Side-chain changes in a minibinder against a Tenacibaculum cyclic nucleotide-binding protein

The starting design was a helical minibinder of 64 residues that sat with its first and third helices against a cyclic nucleotide-binding domain-containing protein from Tenacibaculum.

Target sequence: MNNDIRLFIGKFLDLPEEIITVFENLVEYTELPPMSYLAKTGEYSTDFFIVKSGIVRSYYLNNDGKENTRALFIPGYVTGPTSAMMRNIPSELNYQTLTKVTGYRGNFHELIKLTEKHHELALFYVKTLEDAFLKAEKIILDISTLNATERYTALREKIPNIDNILAQKYIASYLNITPVQLSRIRKKMYL

Starting binder: SPSDEELREILKELAKMYKAGGDLDEIIRRLEEALKQAKDEDLKSIIRFFLALVEFVAAFKRFR

Predicted starting complex, target first:
Amino acid sequence: MNNDIRLFIGKFLDLPEEIITVFENLVEYTELPPMSYLAKTGEYSTDFFIVKSGIVRSYYLNNDGKENTRALFIPGYVTGPTSAMMRNIPSELNYQTLTKVTGYRGNFHELIKLTEKHHELALFYVKTLEDAFLKAEKIILDISTLNATERYTALREKIPNIDNILAQKYIASYLNITPVQLSRIRKKMYL
Amino acid sequence: SPSDEELREILKELAKMYKAGGDLDEIIRRLEEALKQAKDEDLKSIIRFFLALVEFVAAFKRFR
């Protein structure tokens, strides 16, 4: 028996067995190669994705064409183009795998329909929204209050082996610094 | 007009106010002013992100 979805749900609520089965039938196991796109800026996509393994990033391009990584999604996280799913406008961000990614893909509008039929799924959805909000809140507060070294330290606490998993340029993009600046930070930390 | 460096210090102050449960309407007003004055595109993006988050919280509290 596949326990992945049961474990994911269990982080948020204890759901009746029949409701767990409804959610299991909504989602499909999916494997994605590195550097593939879940969604691109300007696309309509109504799929959410629960990460089981690997790393997904959200990023945008500024006026110079420079990539600015907004968030990293790791195992146990939910990702997807919120503007397309919730606001019915094209995605404002790119959602891209940085490694091989495995997980579960589902249709957001079908989830919403099911929440109208099953109150327990609505409660579960609310809990996932609260979790996503707190993650987004932490991102903006960290960007607003911490310097690059502090943000790098926080990133390594969240993903201890990040330096062995992602190329330096993606880490630098997430920290909003250059690879040269990141190299300098790393040197100071290993003295 | 304040420099982008001065605006980053203002953002730090506003983040501390937000964490402390400060007046959300005042934080929104000051973020809107900072957005008008920002010149750097990355700084504008950060301010917009922060503004959207605080506006969401403010609207949510109004319905509770």

The binder's Y18, K19, I46, F49, F50, L53, F56 and V57 covered a largely hydrophobic helical stretch of the target, from F133 to I143, and its K12 reached the target's T145. To one side, binder D42 and S45 met a polar patch formed by target Y60, N62, K66 and N68. All structures and binding outcomes here were predicted by computer, not measured. Each variant was compared with the parent sequence, meaning the best design up to that point.

Carrying F50M, the binder was predicted to bind far worse than the parent sequence. The phenylalanine, in the third helix, had rested against the target's I140 and L141. With methionine the binder could not be placed reliably, which suggested that a flexible chain was a poor substitute for the broad ring.

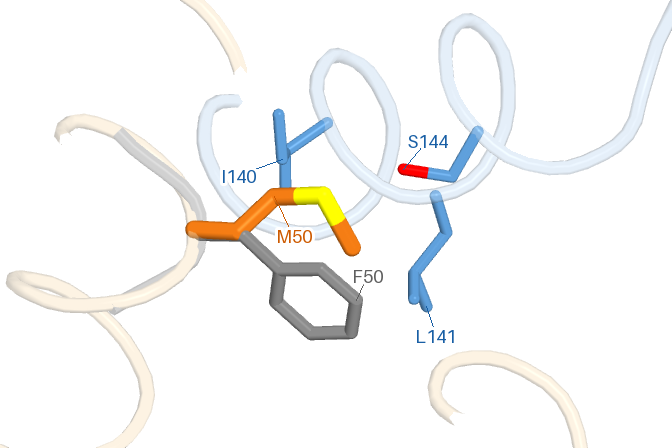
F50M is overlaid on the parent's pose near target I140, L141 and S144, with the old side chain gray, the new one orange and target residues blue. Each close-up shows one of several predicted models, with close polar atoms joined by dashes; the discussion ignores those that don't recur across predictions.

As far as predicted binding went, K19F was detrimental. The lysine, in the first helix, had lain against target L141, and the variant had no dependable binding mode. Lysine can offer its hydrocarbon stem while keeping its charge in water, an arrangement that a rigid ring perhaps could not copy.

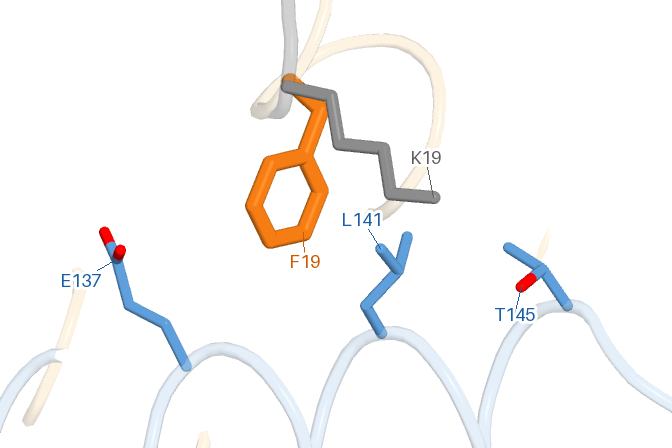
K19F is shown with target E137, L141 and T145.

K19W with L53K greatly weakened modelled binding. Binder K19 had touched target L141, while L53, in the third helix, had met target F133 and E137. No convincing complex emerged. Burying a charge at position 53 may have been costly, but the bulky tryptophan could also have contributed.

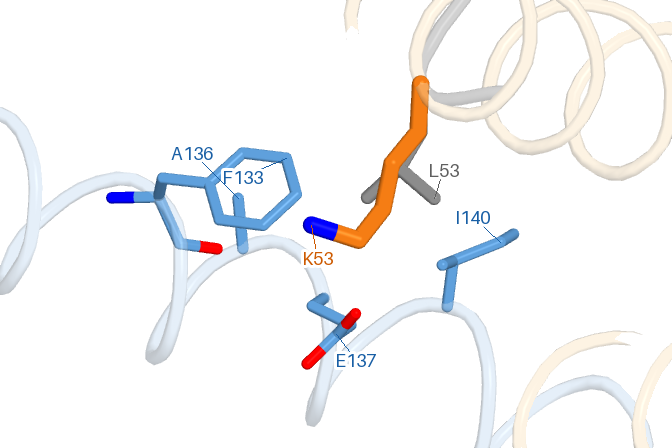
L53K is overlaid on the parent's pose beside target F133, A136, E137 and I140.

Carrying D42E, F56I and V57W, all in the third helix, the binder was expected to bind much like the parent sequence. Residue 42 traded hydrogen bonds to target N62 and N68, and a salt bridge to K66, for a hydrogen bond to target N176. The new I56 and W57 still touched target F133, so that edge seemed to accept other hydrophobic shapes. The changes were not kept.

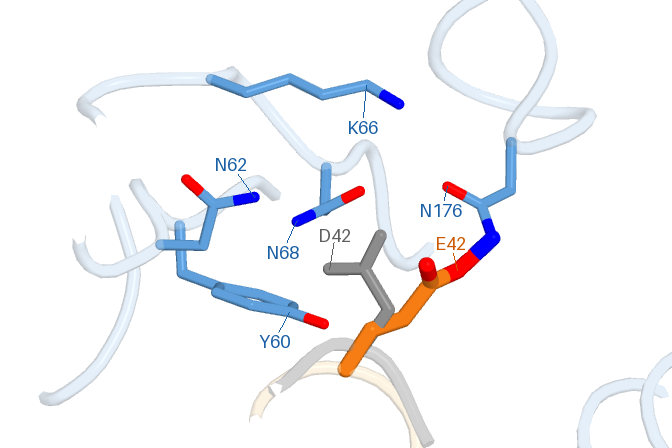
D42E is shown with target Y60, N62, K66, N68 and N176.

For computed binding, the combination of L11S, E41L and D42H was harmful. Binder L11 and E41 had only grazed target S144 and N63, respectively, whereas D42 had bonded to the polar patch. Losing its negative charge beside target K66 was one possible cause, though the variant's placement was too uncertain to show this.

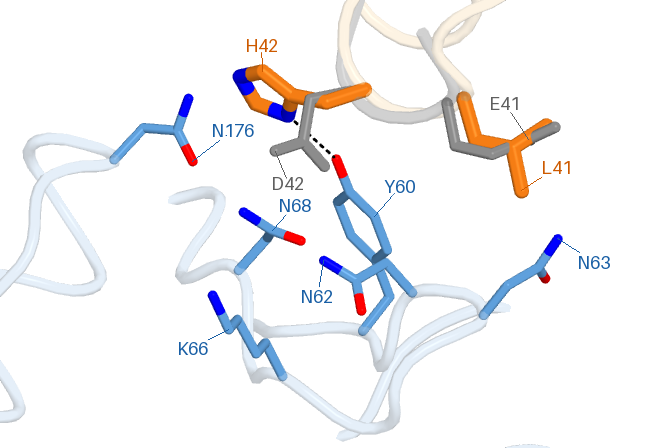
D42H and E41L appear with target Y60, N62, N63, K66, N68 and N176.

E41A with F50V sharply weakened predicted binding and left no trustworthy model of the complex. Alanine removed a marginal contact with target N63, and valine was probably too short to cover target I140 and L141 as the ring had.

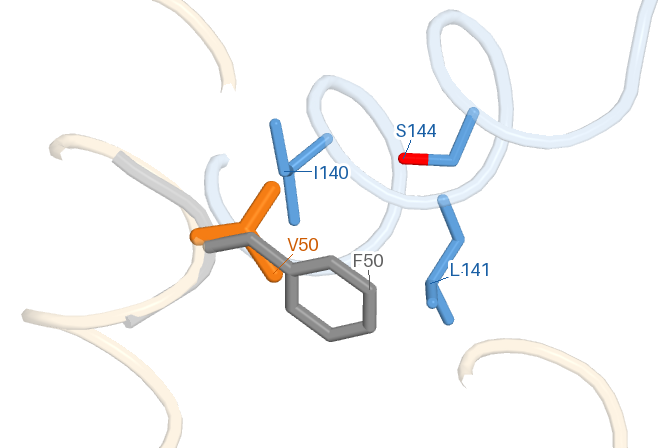
F50V is overlaid on the parent's pose near target I140, L141 and S144.

Carrying Y18V, S45I and F49Y, the binder was computed to bind far worse than the parent sequence. Two of the changes removed hydroxyls that had formed hydrogen bonds, from binder Y18 to target E137 and from binder S45 to target Y60. The third added a hydroxyl to the ring lying against target R70, I139 and I140. The variant found no clear position, and the three effects could not be separated.

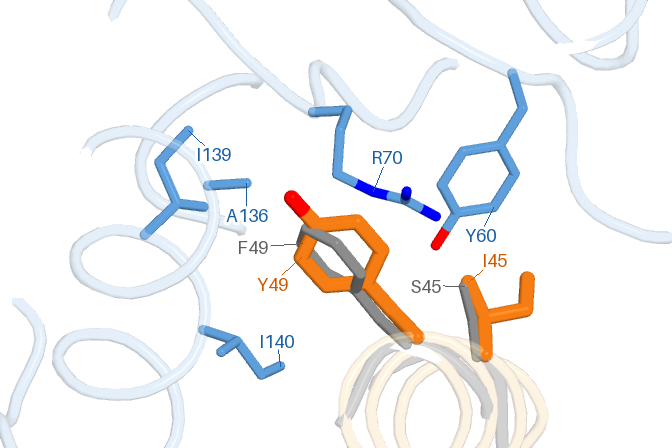
F49Y and S45I are overlaid on the parent's pose with target Y60, R70, A136, I139 and I140.

In terms of modelled binding, K19R, E41K and F50L together were strongly detrimental. Arginine preserved the charge beside target L141, lysine reversed the charge near target N63, and leucine replaced the ring over target I140 and L141. No new contacts could be assigned with confidence, but the result again fitted a preference for phenylalanine at position 50. The starting design was still the parent sequence.

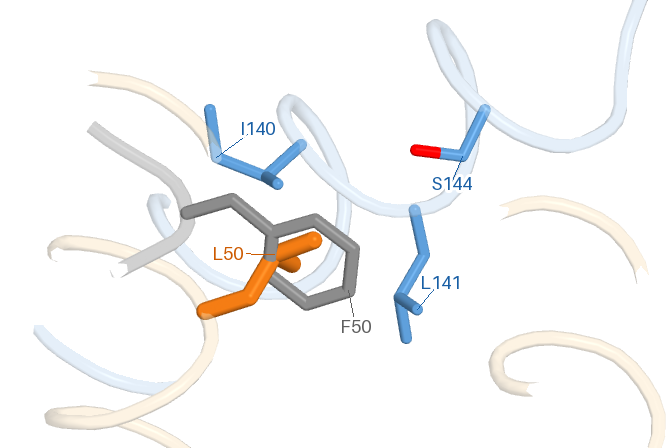
F50L is shown with target I140, L141 and S144.

F49Q greatly strengthened predicted binding. The phenylalanine, in the middle of the third helix, had contacted target R70, I139 and I140, and glutamine retained only I140. Elsewhere, however, binder I46 and F50 gained contact with target S144, and binder L53 with target I140. A slimmer, polar side chain may have suited the neighbouring arginine and let the helix settle closer. This variant became the parent sequence.

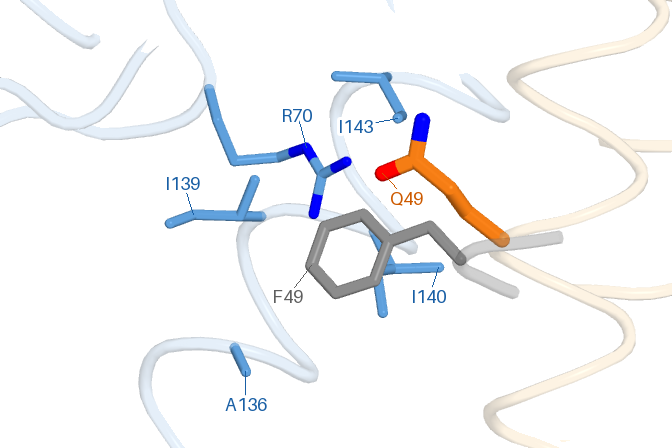
F49Q is shown with target R70, A136, I139, I140 and I143.

Carrying S45D, the binder was predicted to bind about as well as the parent sequence. In that parent, S45 no longer held a steady contact with the target, and aspartate merely brushed target Y60. Little changed at the interface, and the variant was set aside.

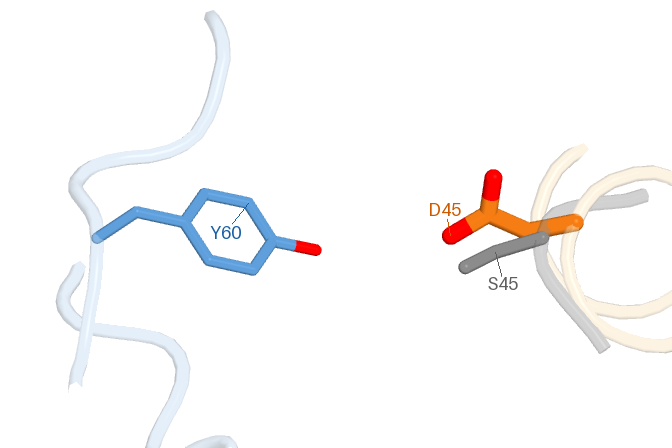
S45D is shown beside target Y60.

As far as expected binding went, K12E, Y18L and F50I were together highly detrimental. Binder K12 had leaned on target T145, Y18 had bonded to target E137 and touched L141, and F50 had covered target I140, L141 and S144. The variant could not be seated with any certainty. Losing both aromatic rings plausibly undermined the centre of the interface, although the charge reversal may also have mattered.

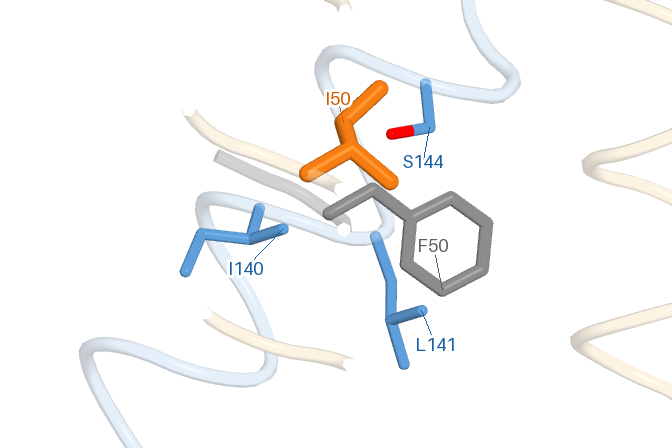
F50I is overlaid on the parent's pose near target I140, L141 and S144.

K16L weakened computed binding and was not retained. Neither lysine nor leucine at this first-helix position made a lasting contact with the target. Binder I46 lost its contact with target S144, but the contacts offered no direct explanation.

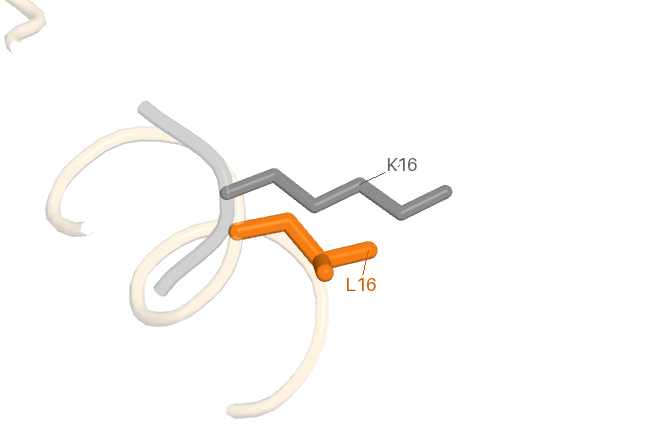
K16L is shown with no target residue close enough to be drawn.

Carrying P2M, L11N and S45D, the binder was predicted to bind better than the parent sequence. In the first helix, L11 had only skimmed target S144 and T145, whereas N11 formed a hydrogen bond to S144. Binder D45 now bonded to target Y60, and residue 2, in a loop, stayed out of contact. Binder I46 and F50 lost their contacts with target S144. The new hydrogen bonds probably outweighed that loss, though S45D alone had been neutral and no single change could be credited. All three were carried forward.

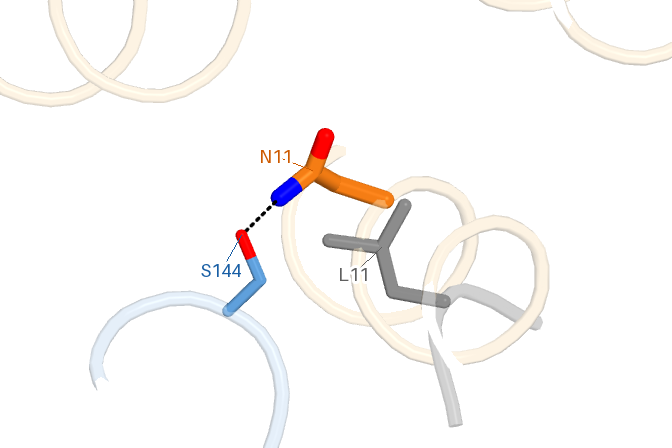
L11N is shown beside target S144.

For modelled binding, L31T with D42N was beneficial. Binder D42 by then made only glancing contact with target N62, N68 and N176, while N42 formed a hydrogen bond to N176. An amide can both donate and accept hydrogen bonds, which may have suited this asparagine-rich patch. Residue 31, in the second helix, had no steady target contact before or after, but an indirect contribution remained possible. Both changes entered the parent sequence.

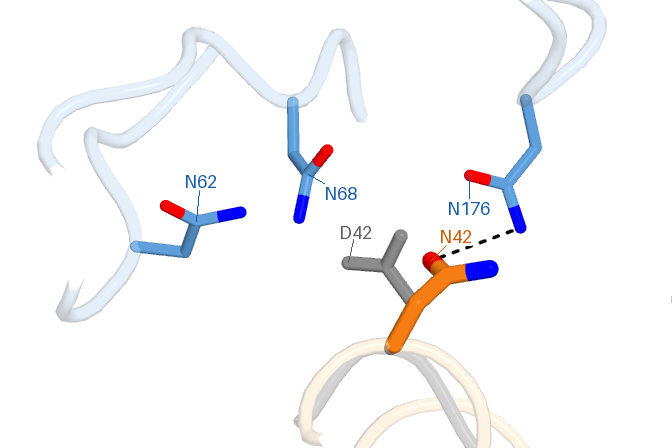
D42N is shown with target N62, N68 and N176.

I10V, K16L and E55Q together strengthened predicted binding and were kept. Binder K16 had scarcely reached target T145, whereas L16 rested against it, perhaps favoured by threonine's methyl group. Residues 10 and 55, in the first and third helices, remained out of steady contact. Because K16L alone had been detrimental earlier, any benefit from leucine apparently depended on its companions or on the intervening changes.

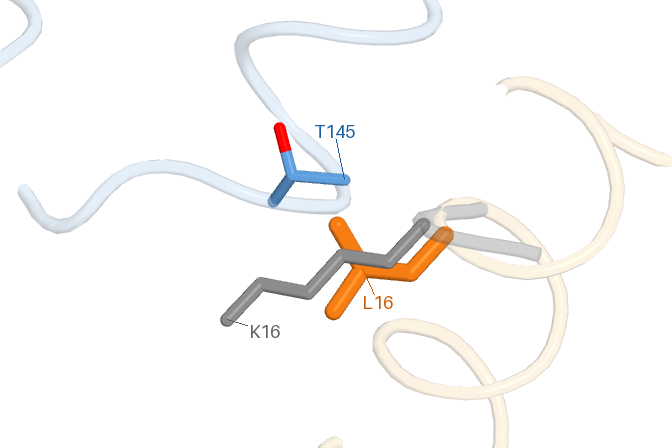
K16L is shown beside target T145.

This last variant was the best overall, with a confidently modelled interface and far better predicted binding than the starting design. It carried P2M, I10V, L11N, K16L, L31T, D42N, S45D, F49Q and E55Q.

Final binder: SMSDEELREVNKELALMYKAGGDLDEIIRRTEEALKQAKDENLKDIIRQFLALVQFVAAFKRFR

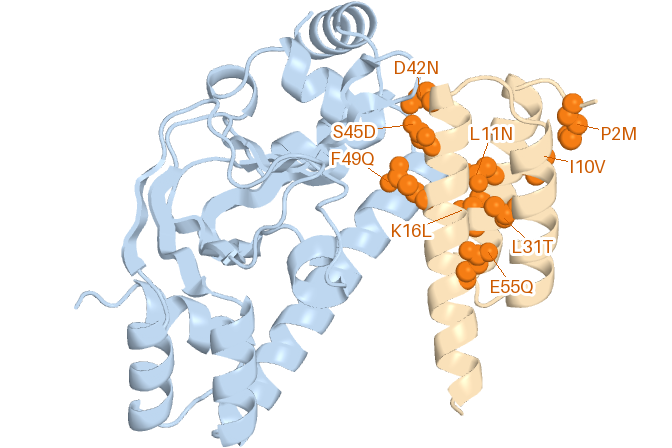
The final complex is shown with the target pale blue, the binder pale orange and side chains that differ from the start as orange spheres.

Taken together, the predictions favoured a hydrophobic centre with a polar rim. At the centre, binder F50 covered target I140 and L141, flanked by I46 on target I143 and by L53 and F56 on target F133. Binder Y18 and K19 also lay against target L141, with the tyrosine bonded to target E137. Position 49 did best with glutamine, the only change to give a large gain by itself, and in the final model it formed a hydrogen bond to target R70.

At the rim, the predictions favoured hydrogen-bonding side chains: binder N11 with target S144, E41 with target N63, N42 with target N176, and D45 with target Y60 and N68. Binder K12 and L16 lay against target T145. The rim changes succeeded only in combinations, so their individual worth remained uncertain. The clearest thing to avoid was replacing F50 with a smaller or more flexible hydrophobic residue, followed by putting an aromatic ring at position 19. Variants that removed Y18 or placed a charge at position 53 also had far worse predicted binding, although always alongside other changes.